# Substitutions in a nanobody designed against Clostridium HxlR

The starting design was a 123-residue nanobody modelled against helices and adjoining loops of HxlR, an HTH-type transcriptional activator from Clostridium. All structures and binding effects described here were computed, and none was tested experimentally.

Target sequence: MSETNQKLYNCPIDFTIELISGKWSMWVLWTLQDATLRFGQIRDKIPGITEKMLIQQLKKFESYNIVSRKVYMEVPPKVEYSLTEHGKSLKPIMLSIQQWGNEHLYIQNFPEKKSHSY

Starting nanobody: EVQLVESGGGLVQPGGSLRLSCAASGFTSMRTADIGWVRRAPGKGEELVARLFVFFGFTYYADSVKGRFTISADISKNTAYLQMNSLRVEDTAVYYCARADITPANPNPPVIWGQGTLVTVSS

Numbering is sequential along each chain, with no antibody scheme. The binder's CDR2 laid Phe53, Phe55, Phe56 and Phe58 around target Trp27 and Trp30, while Pro104 in CDR3 sat against target Lys23, Trp24 and Trp27. The framework contributed too, with Val38, Arg40, Glu46, Tyr96 and Trp113 gathered around target Phe110.

Each mutant was made from the best design so far, called the reference, and compared with it. Substitutions always refer to the binder.

## Arg51 to Trp

Arg51 in CDR2 formed a hydrogen bond with target Asn102. With tryptophan there, predicted affinity decreased sharply, and the starting design stayed the reference. The mutant could not be placed reliably on the target, so its contacts were unknown. A rigid double ring may have been too bulky for a spot that a flexible arginine could tolerate.

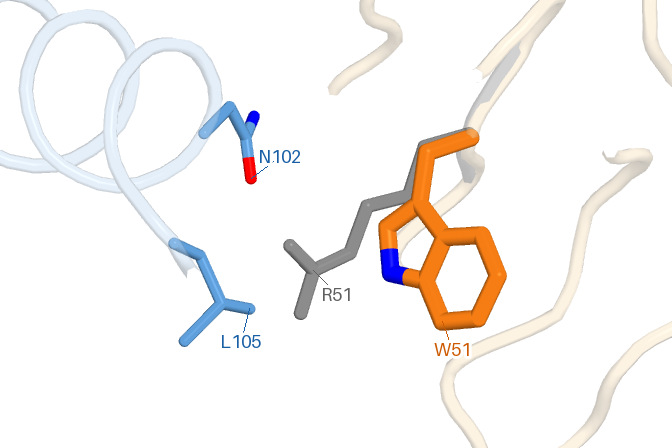
Arg51 to Trp, laid onto the earlier design's pose near target Asn102 and Leu105, with the old side chain gray, the new one orange and target residues blue. Here and below, any dashes link polar atoms that lie close in one sampled model; the text counts only contacts that most of the models share.

## Thr32 to Arg

Thr32 in CDR1 rested against target Trp27 and Pro47. Replacing it with arginine was predicted to be deleterious. No dependable binding geometry emerged, though a long, charged side chain would plausibly fit poorly beside these largely nonpolar rings.

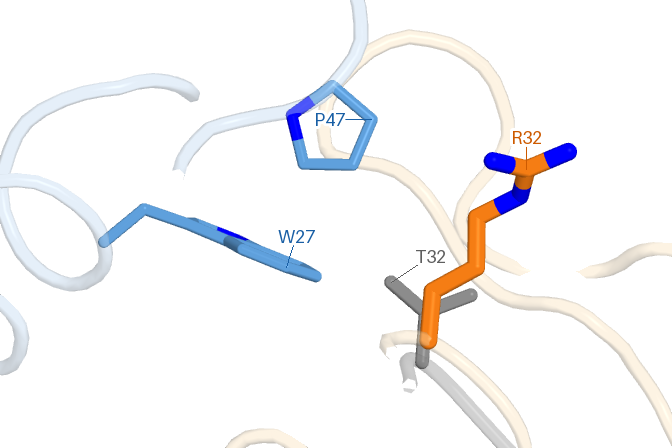
Thr32 to Arg, with target Trp27 and Pro47.

## Val111 to Ser

Val111 in CDR3 had no consistent contact with the target in the starting pose. Serine was predicted to be neutral, and valine was retained. The new side chain only grazed target Phe110 and Pro111, suggesting that neither residue contributed much in this pose.

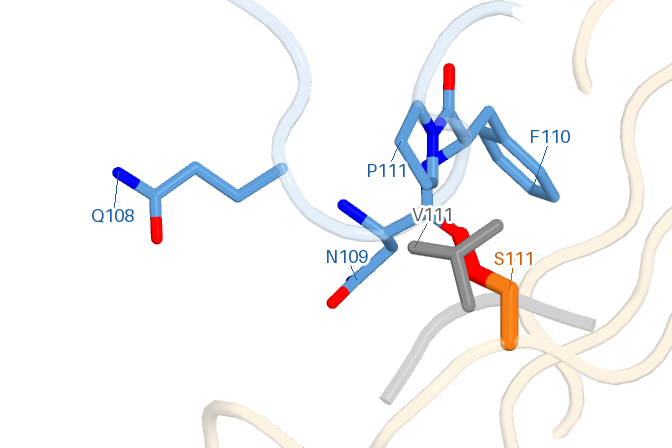
Val111 to Ser beside target Gln108, Asn109, Phe110 and Pro111.

## Ala105 to Trp

Ala105 in CDR3 just brushed target Lys23. Exchanging its methyl group for tryptophan's indole was predicted to destabilize the complex. The mutant's placement was too uncertain to read contacts from, so poor accommodation of the large ring was only a possible explanation.

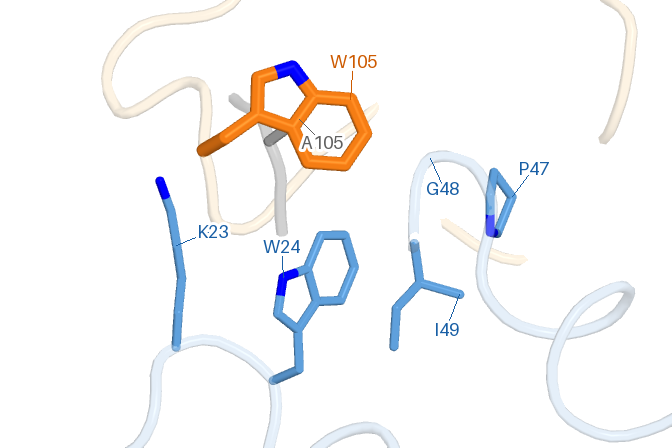
Ala105 to Trp near target Lys23, Trp24, Pro47 and Gly48.

## Arg51 to Thr

This mutant put a short, branched threonine in place of the arginine that hydrogen-bonded to target Asn102. Predicted affinity increased, and the mutant became the reference.

Thr51 kept a hydrogen bond to target Asn102 and also fitted against that residue and target Tyr106. The pose shifted: binder Asp34 now lay against Tyr106 and made hydrogen bonds to it, including through backbone, while binder Thr103 left target Pro47. The shorter side chain probably let the tyrosine settle against the nanobody without sacrificing the polar link to Asn102.

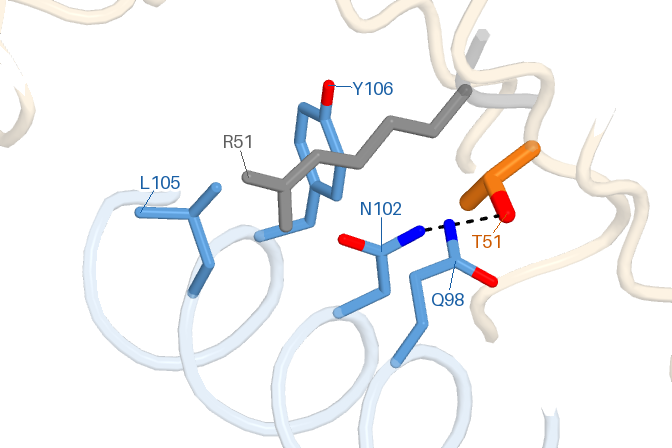
Arg51 to Thr among target Gln98, Asn102, Leu105 and Tyr106.

## Phe58 to Leu

Phe58 in CDR2 touched target Trp30, Leu95 and Gln98. Leucine was predicted to stabilize the complex and was carried forward alongside Thr51. It still met Trp30 and Gln98 but no longer reached Leu95, so the contacts alone did not explain the gain. A smaller side chain may simply have fitted more easily.

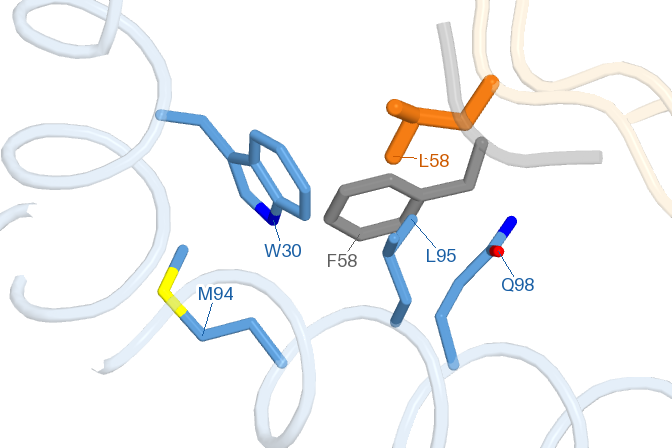
Phe58 to Leu, with target Trp30, Met94, Leu95 and Gln98.

## Phe53 to Leu

The same exchange was made at Phe53 in CDR2, whose ring lay against target Trp27. Predicted affinity decreased. Leu53 lost Trp27 and made only glancing contact with target Gln98, while target Pro47 traded its contact with binder Pro104 for one with Thr32. The pairing of aromatic rings probably supplied something that leucine's hydrophobicity could not replace.

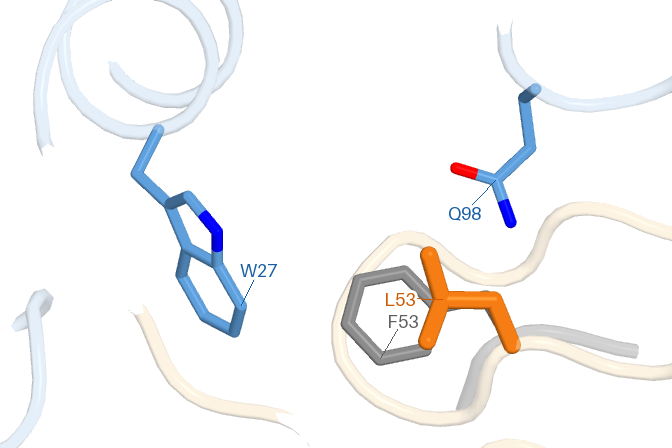
Phe53 to Leu near target Trp27 and Gln98.

## Val111 to Trp

In the reference's shifted pose, Val111 now touched target Leu105, Tyr106 and Asn109. Tryptophan here was predicted to be strongly deleterious.

It met the same target residues, and Tyr106 even gained backbone hydrogen bonds with binder Ile35 and Gly36 and a contact with Val38. Binder Pro104, however, lost target Pro47. These changes did not readily explain so large a penalty. Fitting the indole may have strained the interface, a cost that added contacts would not reveal.

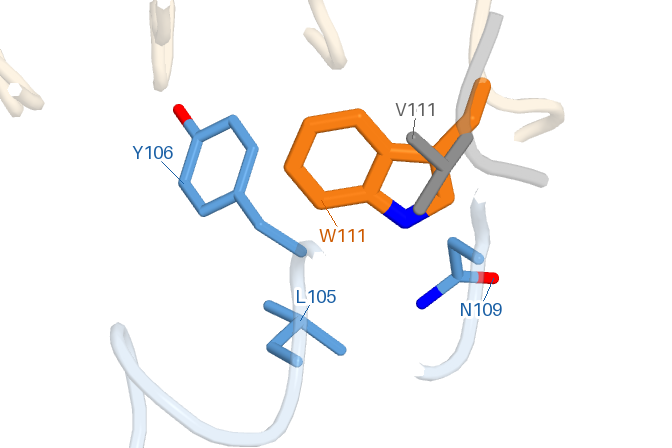
Val111 to Trp beside target Leu105, Tyr106 and Asn109.

## Ala105 to Asp

Aspartate placed a negative charge where Ala105 lightly touched target Lys23. The substitution was predicted to destabilize the complex, even though Asp105 formed a salt bridge with that lysine. A carboxylate gives up favorable interactions with water on entering an interface, and the ion pair may not have repaid that cost.

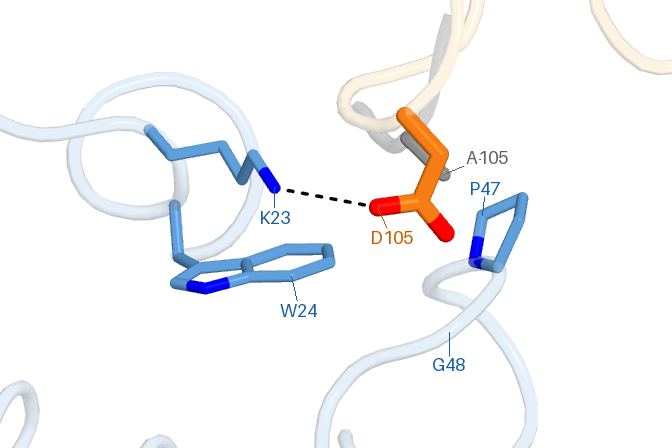
Ala105 to Asp, with target Lys23, Trp24, Pro47 and Gly48.

## Pro104 to Tyr

Pro104 in CDR3 nestled among target Lys23, Trp24, Trp27 and Pro47. A large decrease in predicted affinity followed its replacement by tyrosine. Tyr104 kept Lys23 and Trp24 but lost Trp27 and Pro47, the latter picked up by binder Thr32. The long aromatic side chain probably could not occupy the space that suited proline's compact ring.

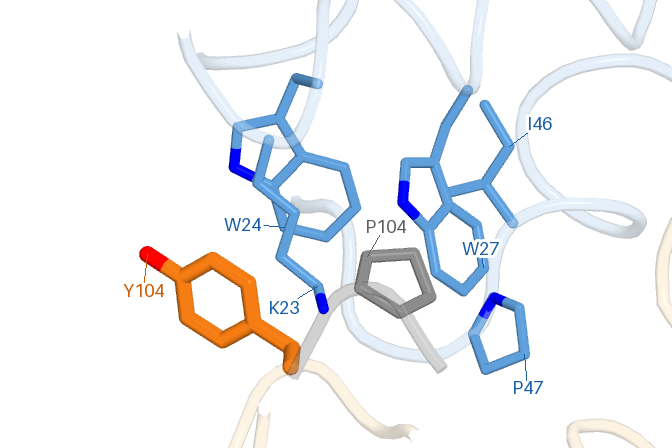
Pro104 to Tyr among target Lys23, Trp24, Trp27 and Pro47.

## Pro104 to Met

Methionine put a flexible, nonpolar chain in place of the same proline, next to target Trp24 and Trp27. It was predicted to be deleterious. Met104 reached both tryptophans and target Lys23 but not Pro47, and binder Arg40 lost target Phe110. Proline restricts its own backbone, so its removal may also have loosened CDR3.

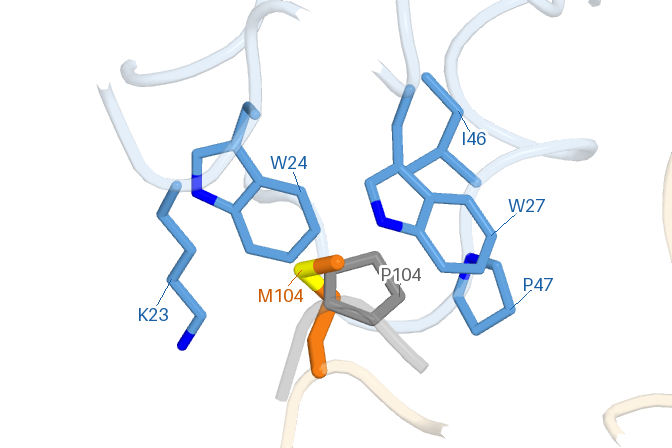
Pro104 to Met near target Lys23, Trp24, Trp27 and Pro47.

## Pro104 to Ile

Branched isoleucine was next to replace the proline lying between target Lys23, Trp24, Trp27 and Pro47. Predicted affinity decreased, and proline stayed. Ile104 retained all those partners except Pro47. Together with the methionine result, this suggested that the site depended on proline's shape or rigidity as well as its nonpolar surface.

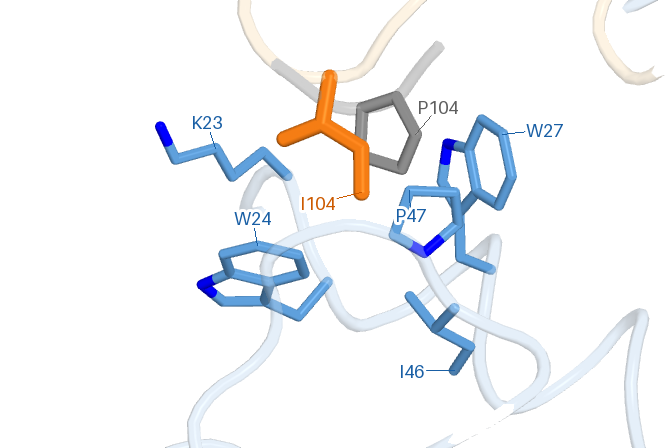
Pro104 to Ile, with target Lys23, Trp24, Trp27 and Pro47.

## Val111 to Tyr

Tyrosine replaced the valine that contacted target Leu105, Tyr106 and Asn109. This was predicted to destabilize the complex. The nanobody shifted, leaving Tyr111 only skimming Tyr106. That target residue lost its backbone hydrogen bond with binder Asp34 and its contact with Ala98, and binder Leu58 came away from target Trp30. As with tryptophan, a large ring seemed hard to accommodate here.

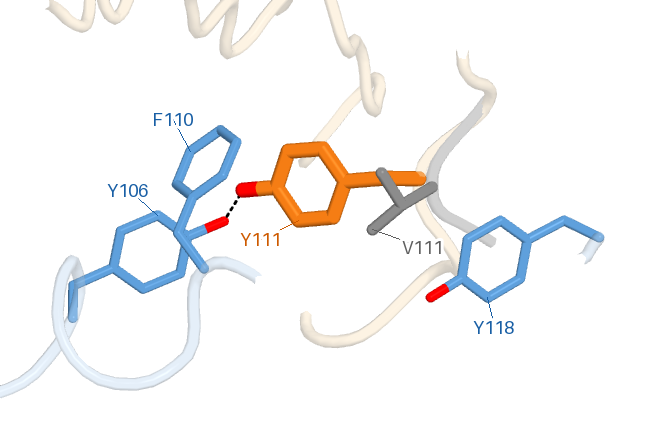
Val111 to Tyr, with the old binder laid onto the new pose near target Tyr106, Phe110 and Tyr118.

## Leu58 to Ser

Leu58 lay against target Trp30 and Gln98. Serine left predicted affinity essentially unchanged, so the reference kept leucine. Ser58 still touched Trp30 and formed a hydrogen bond to Gln98, which may have offset the loss of nonpolar surface. The result also fitted the idea that leucine's earlier benefit came from removing the phenyl ring.

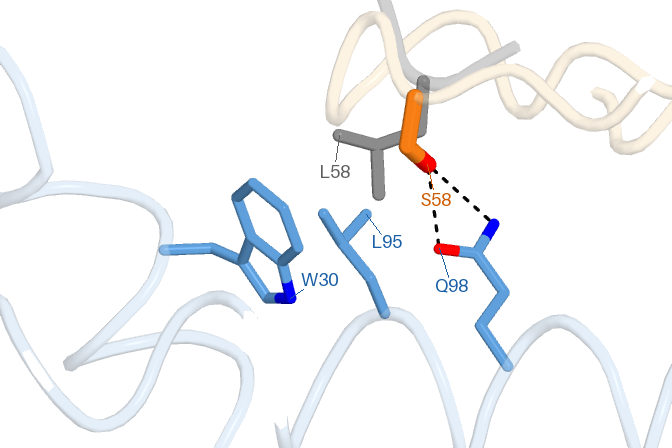
Leu58 to Ser beside target Trp30, Leu95 and Gln98.

## Ala105 to Leu

Leucine lengthened the side chain at binder position 105, where alanine made only marginal contact with target Lys23. The substitution was predicted to be beneficial and joined Thr51 and Leu58 in a new reference. The leucine reached target Trp24 and Gly48. It probably covered nonpolar surface beyond alanine's reach, without tryptophan's bulk or aspartate's charge.

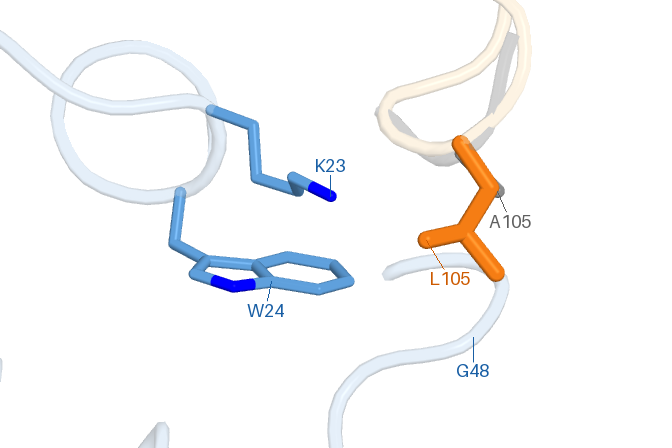
Ala105 to Leu, with target Lys23, Trp24 and Gly48.

## Pro104 to Asp

In the updated reference, Pro104 touched target Trp24, Trp27 and Pro47. Aspartate was predicted to destabilize the complex severely. Asp104 found no lasting partner, and neighboring binder Leu105 lost Trp24, although binder Ile102 and Thr103 gained Trp27 and Pro47, respectively. The loop may have rearranged to keep the charge away from the nonpolar patch.

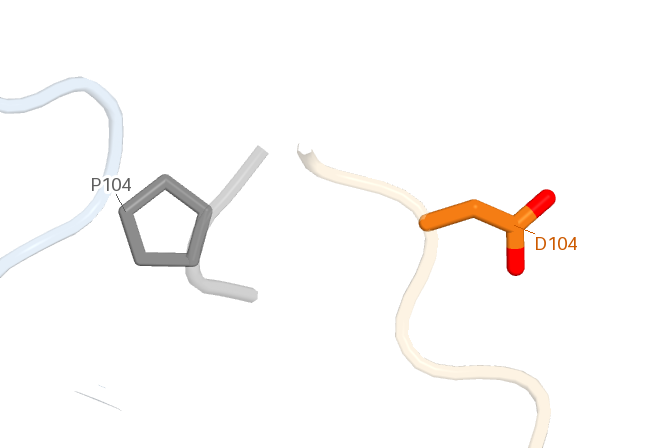
Pro104 to Asp, with the old binder laid onto the new pose and no target residue close enough to be drawn.

## Asp34 to Asn

Asp34 in CDR1 hydrogen-bonded to target Tyr106, partly through backbone. Its uncharged counterpart, asparagine, was predicted to be neutral, and aspartate was kept. Asn34 preserved those bonds and added one to target Asn102. Hydrogen bonding to the tyrosine therefore seemed not to require a negative charge, and the extra bond brought no evident advantage.

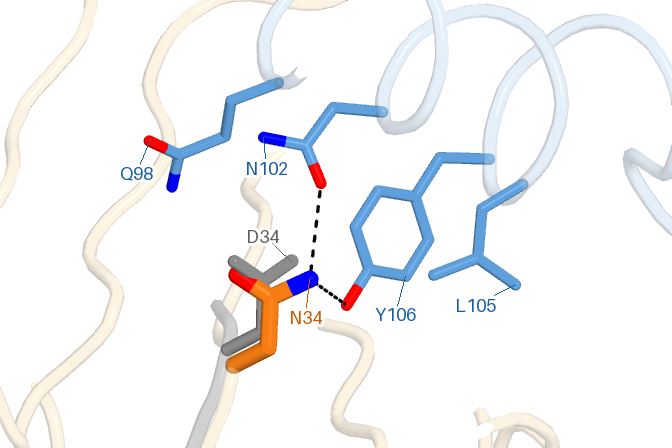
Asp34 to Asn among target Gln98, Asn102, Leu105 and Tyr106.

## The final design: Arg51 to Thr, Phe58 to Leu and Ala105 to Leu

The best design of the series carried these three substitutions. Its predicted affinity was far higher than that of the start, although confidence in the modelled interface was only moderate.

Final nanobody: EVQLVESGGGLVQPGGSLRLSCAASGFTSMRTADIGWVRRAPGKGEELVATLFVFFGLTYYADSVKGRFTISADISKNTAYLQMNSLRVEDTAVYYCARADITPLNPNPPVIWGQGTLVTVSS

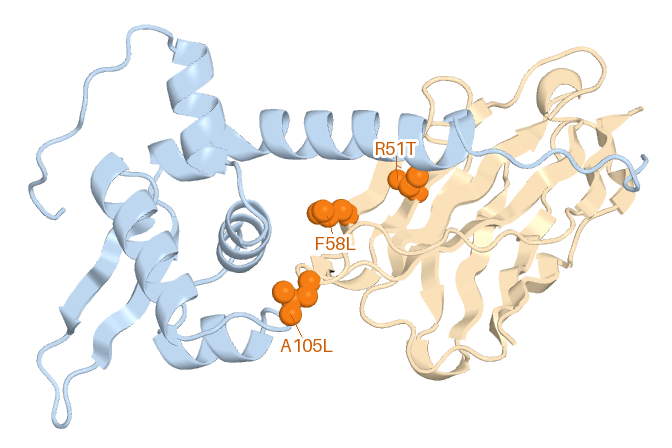
The whole final complex, with the target pale blue, the binder pale orange and the substituted side chains Thr51, Leu58 and Leu105 as orange spheres.

## What the predictions favored for HxlR

One part of the interface centered on target Trp24, Trp27, Trp30 and Pro47. Here the predictions favored an aromatic ring at binder position 53, proline at 104 and a medium-sized aliphatic side chain at 105. Position 58 did better with leucine than phenylalanine, and serine served about as well as leucine. Binder Phe55 and Phe56 also covered this patch but were never varied.

The other part centered on target Asn102, Tyr106 and Phe110. The predictions favored a small hydrogen-bonding residue, threonine, at binder position 51, aspartate or asparagine at 34, and compact valine at 111. Framework residues, including Val38, Leu48, Tyr96 and Trp113, completed this surface, though their preferences went untested.

The choices to avoid, on these predictions, were tryptophan at binder position 51 or 105, large aromatics at 111, arginine at 32, leucine at 53, aspartate at 105 and every tested replacement of Pro104. Across both patches, a side chain's fit appeared to be a better guide to predicted affinity than an extra hydrogen bond or salt bridge.